A helical leucine lay at the heart of the modelled binding site on the target, a STAS/SEC14 domain-containing protein from Sphingobium, which was paired with an 80-residue minibinder. All structures and outcomes were computed, and none was tested experimentally.

Target sequence: MLDYTFDPASGRLHMRYTDFWSIHDALRAQTIFQDALRVATGSGAAFTLLDDLREWGPQAQEVVELNKQFVTLCRKAPISRNAMVIPRALLRIQIHRTLDGMENCRVFETFEEADEWLGEVESSF

Starting binder: MTPKEQLQDIFDRLGKYYSLAKNNPKILKLEEMAVDYFDKAEDILDASESEEADREARKLIKKAYKYVEKYEKEVERVSQ

That leucine, target Leu90, was surrounded by Phe11, Leu14 and Tyr18 from the binder's first helix and Glu31 and Val35 from its second. Nearby, the target presented Ile93, Arg88, Arg97 and a loop running from Glu55 to Pro58. Each step mutated the current lead, initially the starting binder.

The predicted effect of Tyr18 to Val on affinity was detrimental. The tyrosine had rested against target Gly57, Pro58, Arg88 and Leu90, hydrogen bonding to Arg88 and the Trp56 backbone. Valine was probably too short to span this surface, and the variant could not be placed reliably.

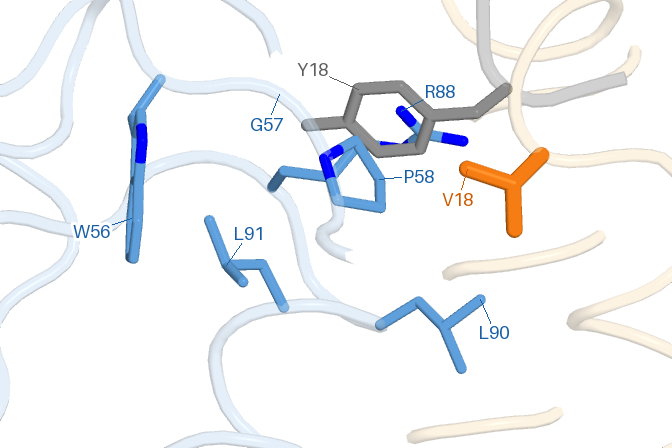
Tyr18 to Val, with the old side chain gray, the new one orange, and target residues including Trp56, Pro58, Arg88 and Leu90 blue. In every panel, a dashed line is a polar contact in that particular model; the discussion ignores those that don't recur across predictions.

Next came Phe38 to Tyr, in the second helix, which was predicted to help binding. The ring stayed against target Ile93 and gained a hydrogen bond to Arg97, plausibly through the added hydroxyl. Although binder Tyr18 lost a hydrogen bond to target Arg88, this variant became the current lead.

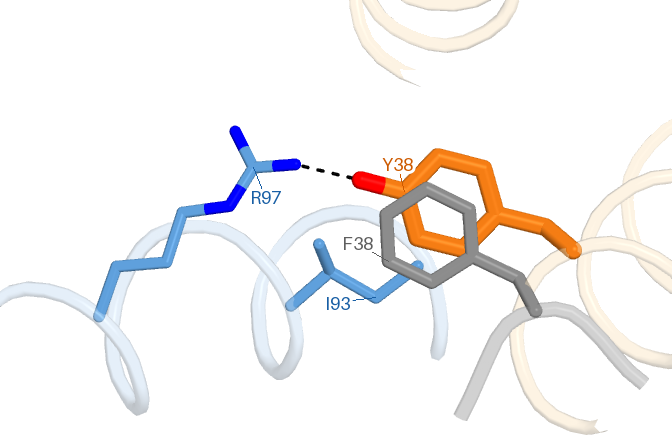
Phe38 to Tyr, with target Ile93 and Arg97.

With Gly15 to Ala in place, modelled binding was stronger, and the mutation was kept. Glycine had only grazed target Leu90, whereas alanine settled against Pro58. Its methyl group may also have steadied the first helix, since alanine favors helices more than glycine does.

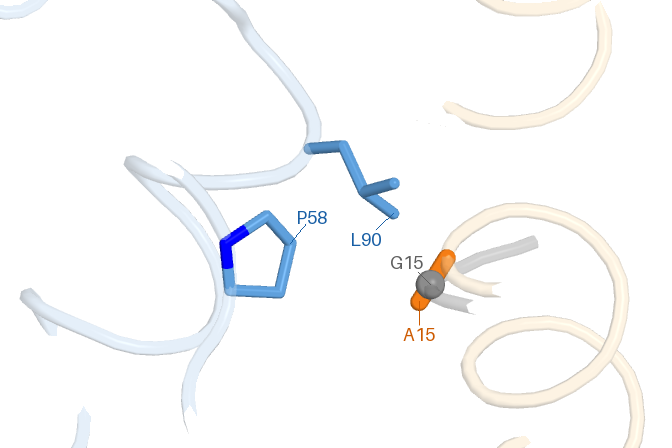
Gly15 to Ala, with target Pro58 and Leu90.

Versus the current lead, the Asp36 to Glu variant was predicted to bind equally well. This second-helix position kept its charge and had no persistent target contact in either form. Asp36 was retained.

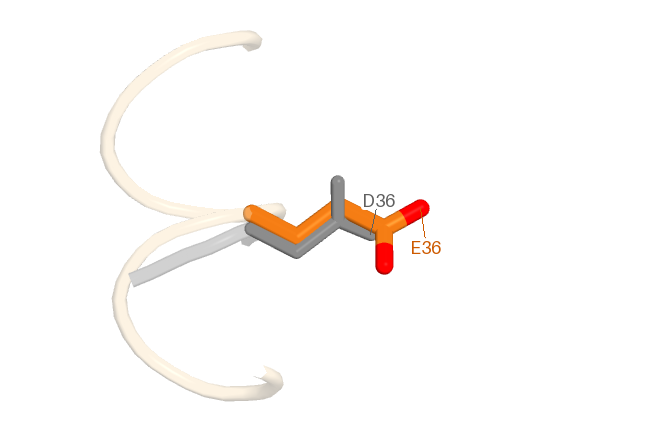
Asp36 to Glu, with no target residue close enough to draw.

For Leu30 to Tyr combined with Tyr71 to Gln, the computed verdict was a greatly improved binder, which became the current lead. Neither position, in the second and third helices respectively, engaged the target before or after. Binder Tyr18 gained contact with target Leu91, suggesting an indirect adjustment, but the contacts did not explain so large a gain, and neither mutation could be credited alone.

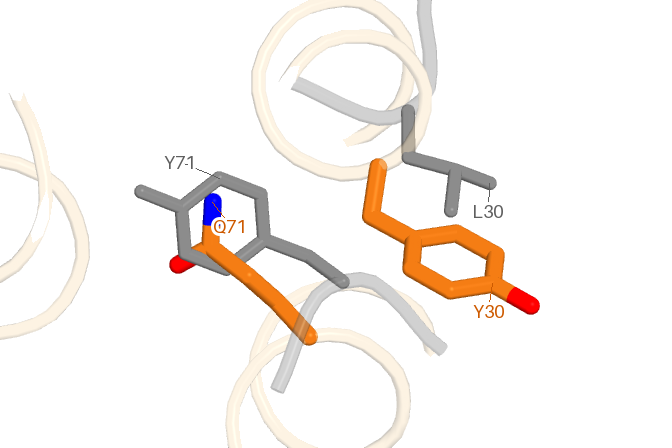
Leu30 to Tyr and Tyr71 to Gln, with no target residue close enough to draw.

The expected effect of Leu14 to Tyr on affinity was strongly detrimental. Leucine had lain against target Leu90, and the variant yielded no dependable binding geometry. The larger, more polar ring may not have fitted that space, and Leu14 stayed.

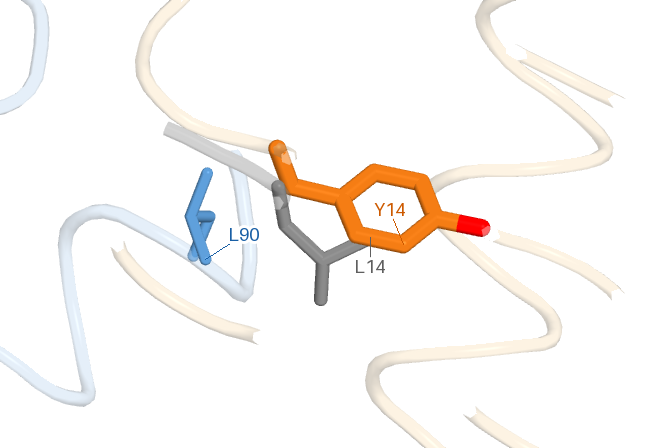
Leu14 to Tyr, with target Leu90.

The next step paired Tyr18 to Trp with Ala21 to Met and was predicted to hurt binding severely. Tryptophan kept the tyrosine's packing and reached target Phe20, but lost the hydrogen bonds to Trp56 and Arg88. Further along the first helix, methionine lacked alanine's slight contact with target Arg88. Binder Glu42 came against target Arg97, while binder Tyr38 lost its hydrogen bond there. The added bulk may have shifted the interface, and both mutations were dropped.

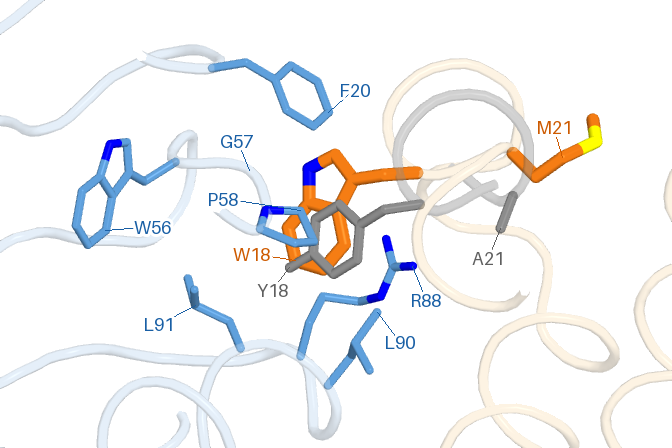
Tyr18 to Trp and Ala21 to Met, with target residues including Phe20, Trp56, Pro58 and Arg88.

With Leu28 to Gln in the second helix, predicted binding was about the same, and the lead stood. Leucine's packing against target Arg88 dwindled to a glancing contact, and binder Tyr18 lost its hydrogen bond to the target Trp56 backbone. Neither interaction therefore appeared essential.

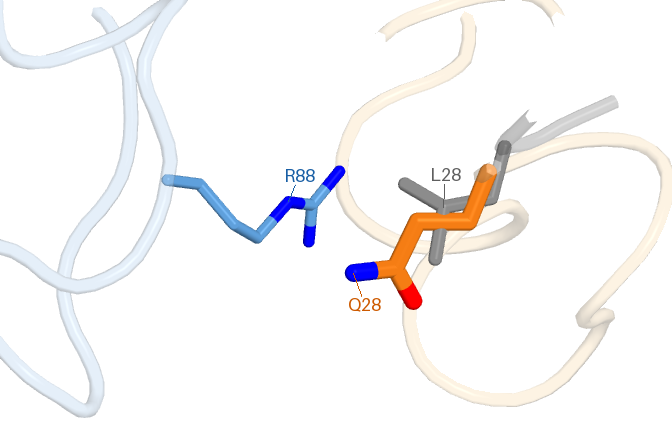
Leu28 to Gln, with target Arg88.

Against the current lead, the variant carrying Phe11 to Glu and Tyr38 to Leu was modelled as much the weaker binder and was discarded. Phe11 had covered target Pro58, Leu90, Ile93 and Gln94; glutamate kept only Ile93 and formed a salt bridge with Arg97. Binder Leu38 still met target Ile93 but could not hydrogen bond to Arg97. Either mutation could have contributed.

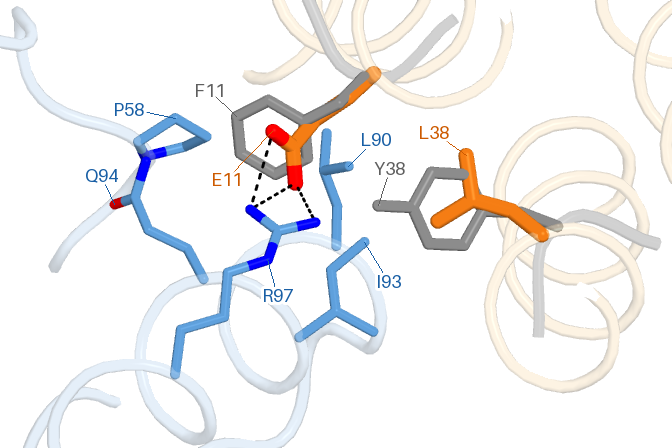
Phe11 to Glu and Tyr38 to Leu, with target Pro58, Leu90, Ile93, Gln94 and Arg97.

For Phe11 to Glu alone, the predicted verdict was a severely impaired binder. The salt bridge to target Arg97 formed again, but the ring's packing disappeared, and binder Tyr18 lost contact with target Leu91. A charge pair apparently could not replace burial of this largely nonpolar patch, so Phe11 remained.

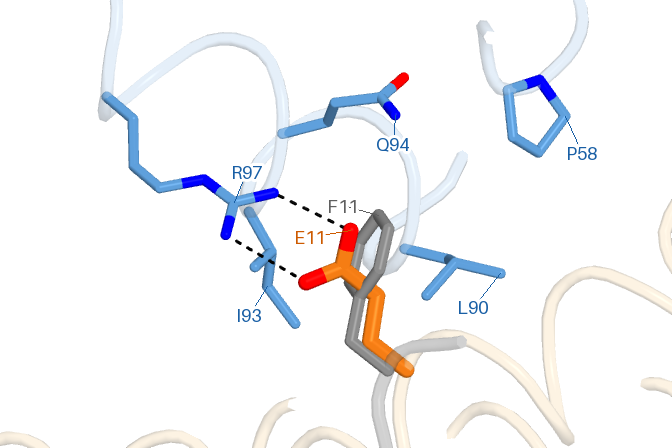
Phe11 to Glu, with target Pro58, Leu90, Ile93, Gln94 and Arg97.

Ser48 to Asp had no appreciable effect on computed affinity and was not adopted. Neither side chain at this binder loop position made lasting contact with the target, so the added charge presumably faced solvent.

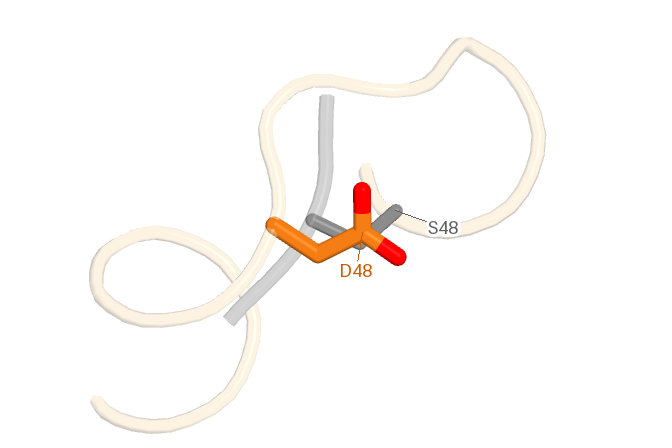
Ser48 to Asp, with no target residue close enough to draw.

Tyr18 to Glu followed and was predicted to hurt binding greatly. Glutamate formed a salt bridge with target Arg88, keeping the backbone hydrogen bond to it and the packing against Pro58. The tyrosine's other contacts vanished, as did the salt bridge between binder Lys22 and target Glu55. Charge again seemed a poor substitute for a broad ring, and Tyr18 stayed.

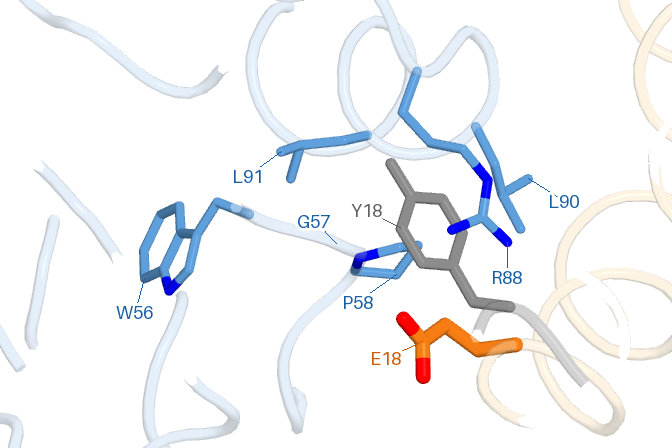
Tyr18 to Glu, with target residues including Trp56, Pro58, Arg88 and Leu90.

With Val35 to Ile in place, modelled binding roughly matched that of the current lead. Both side chains nestled against target Ala89, Leu90 and Ile93, suggesting room for an extra carbon but little reward for it. Valine was retained.

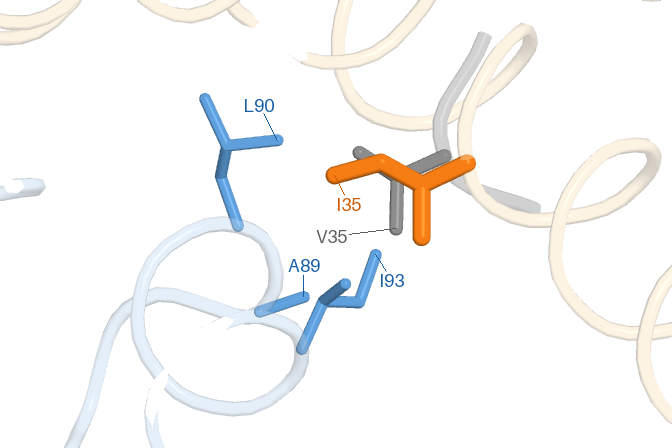
Val35 to Ile, with target Ala89, Leu90 and Ile93.

Compared with the current lead, Leu14 to Val plus Glu31 to Trp gave a far weaker predicted binder and was rejected. Both original residues had touched target Leu90, and the glutamate had formed a salt bridge with Arg88. Valine shortened one side chain and tryptophan replaced the other's charge with bulk, but the complex could not be modelled confidently, and the cause remained unresolved.

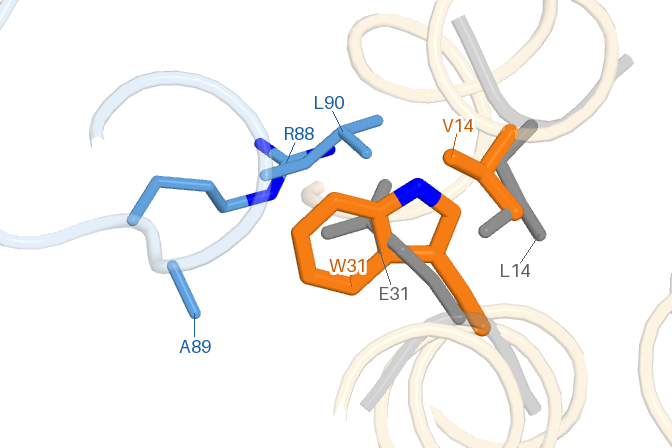
Leu14 to Val and Glu31 to Trp, overlaid on the earlier design's pose, with target Arg88, Ala89 and Leu90.

For Ala15 to Val, the computed verdict was an equivalent binder, so alanine stayed. Valine kept the contact with target Pro58 and added Leu90, while binder Phe11 lost its contact with target Pro58. The gain and loss may have cancelled.

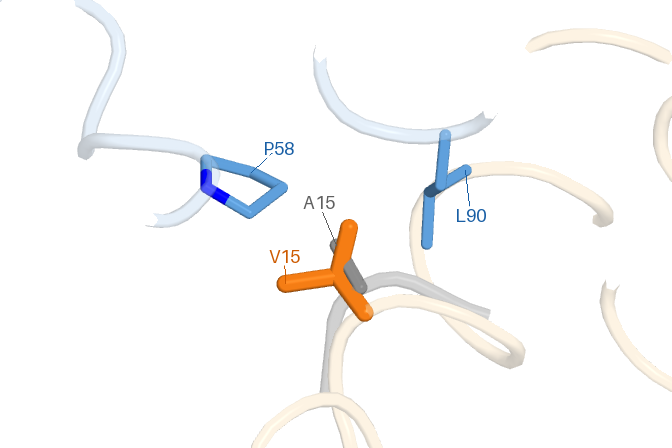
Ala15 to Val, with target Pro58 and Leu90.

The predicted effect of Phe11 to Glu with Asp39 to Ser was strongly detrimental to affinity, and neither was kept. Glu11 again traded packing for a salt bridge to target Arg97, and binder Tyr18 lost target Leu91. Position 39, in the second helix, merely brushed target Ile93 in both forms. Given its effect alone, Glu11 probably accounted for the decline.

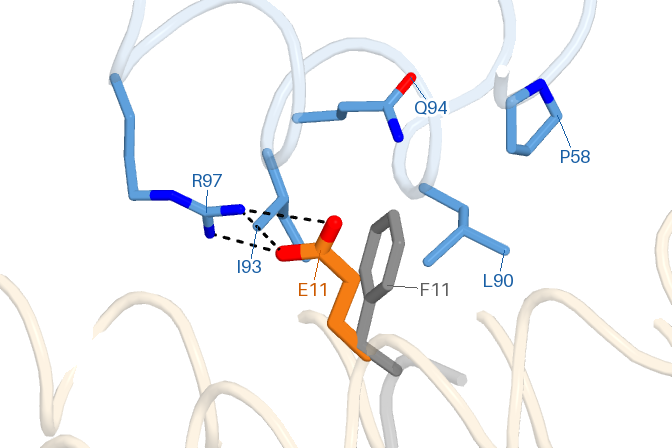
Phe11 to Glu, with target Pro58, Leu90, Ile93, Gln94 and Arg97.

Another step, Gln71 to Leu, left predicted binding essentially unchanged, and glutamine was retained. Neither the polar nor the nonpolar side chain engaged the target consistently from this third-helix position.

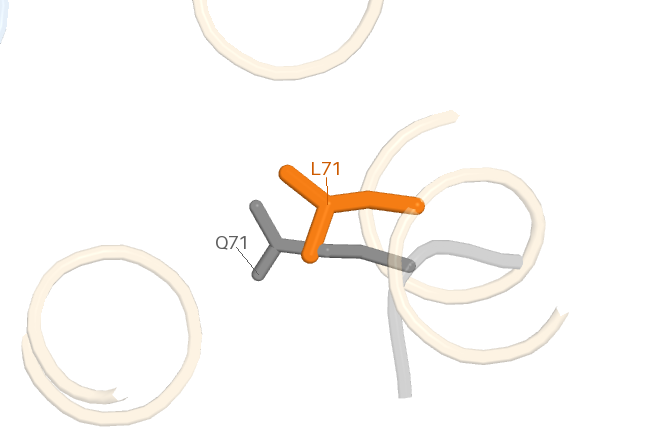
Gln71 to Leu, with no target residue close enough to draw.

The best design overall carried Gly15 to Ala, Leu30 to Tyr, Phe38 to Tyr and Tyr71 to Gln. It was predicted to bind far better than the starting binder, with a confidently modelled interface.

Final binder: MTPKEQLQDIFDRLAKYYSLAKNNPKILKYEEMAVDYYDKAEDILDASESEEADREARKLIKKAYKYVEKQEKEVERVSQ

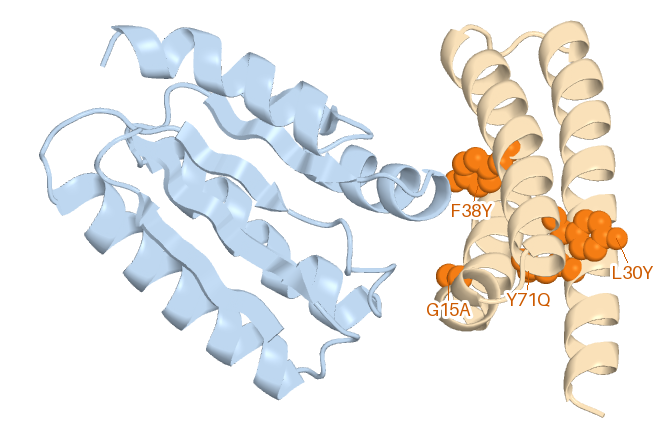
The final complex, with the target pale blue, the binder pale orange, and side chains that differ from the start as orange spheres.

Overall, the predictions favored a binder that covered target Leu90, Ile93 and Pro58 with well-fitted, largely nonpolar side chains: aromatic Phe11, aliphatic Leu14, alanine or valine at position 15, and valine or isoleucine at 35. Tyrosine was preferred at binder positions 18 and 38, where it combined packing with hydrogen bonding. Binder Lys22 and Glu31 supplied salt bridges to target Glu55 and Arg88, though neither was tested alone, and the paired mutations at binder positions 30 and 71 seemed to help indirectly. The predictions disfavored exchanging the rings at 11 or 18 for an acid, even one that formed a salt bridge, as well as valine at 18 and tyrosine at 14. Tryptophan at 18 or 31 also fared poorly, although each was examined only alongside another mutation.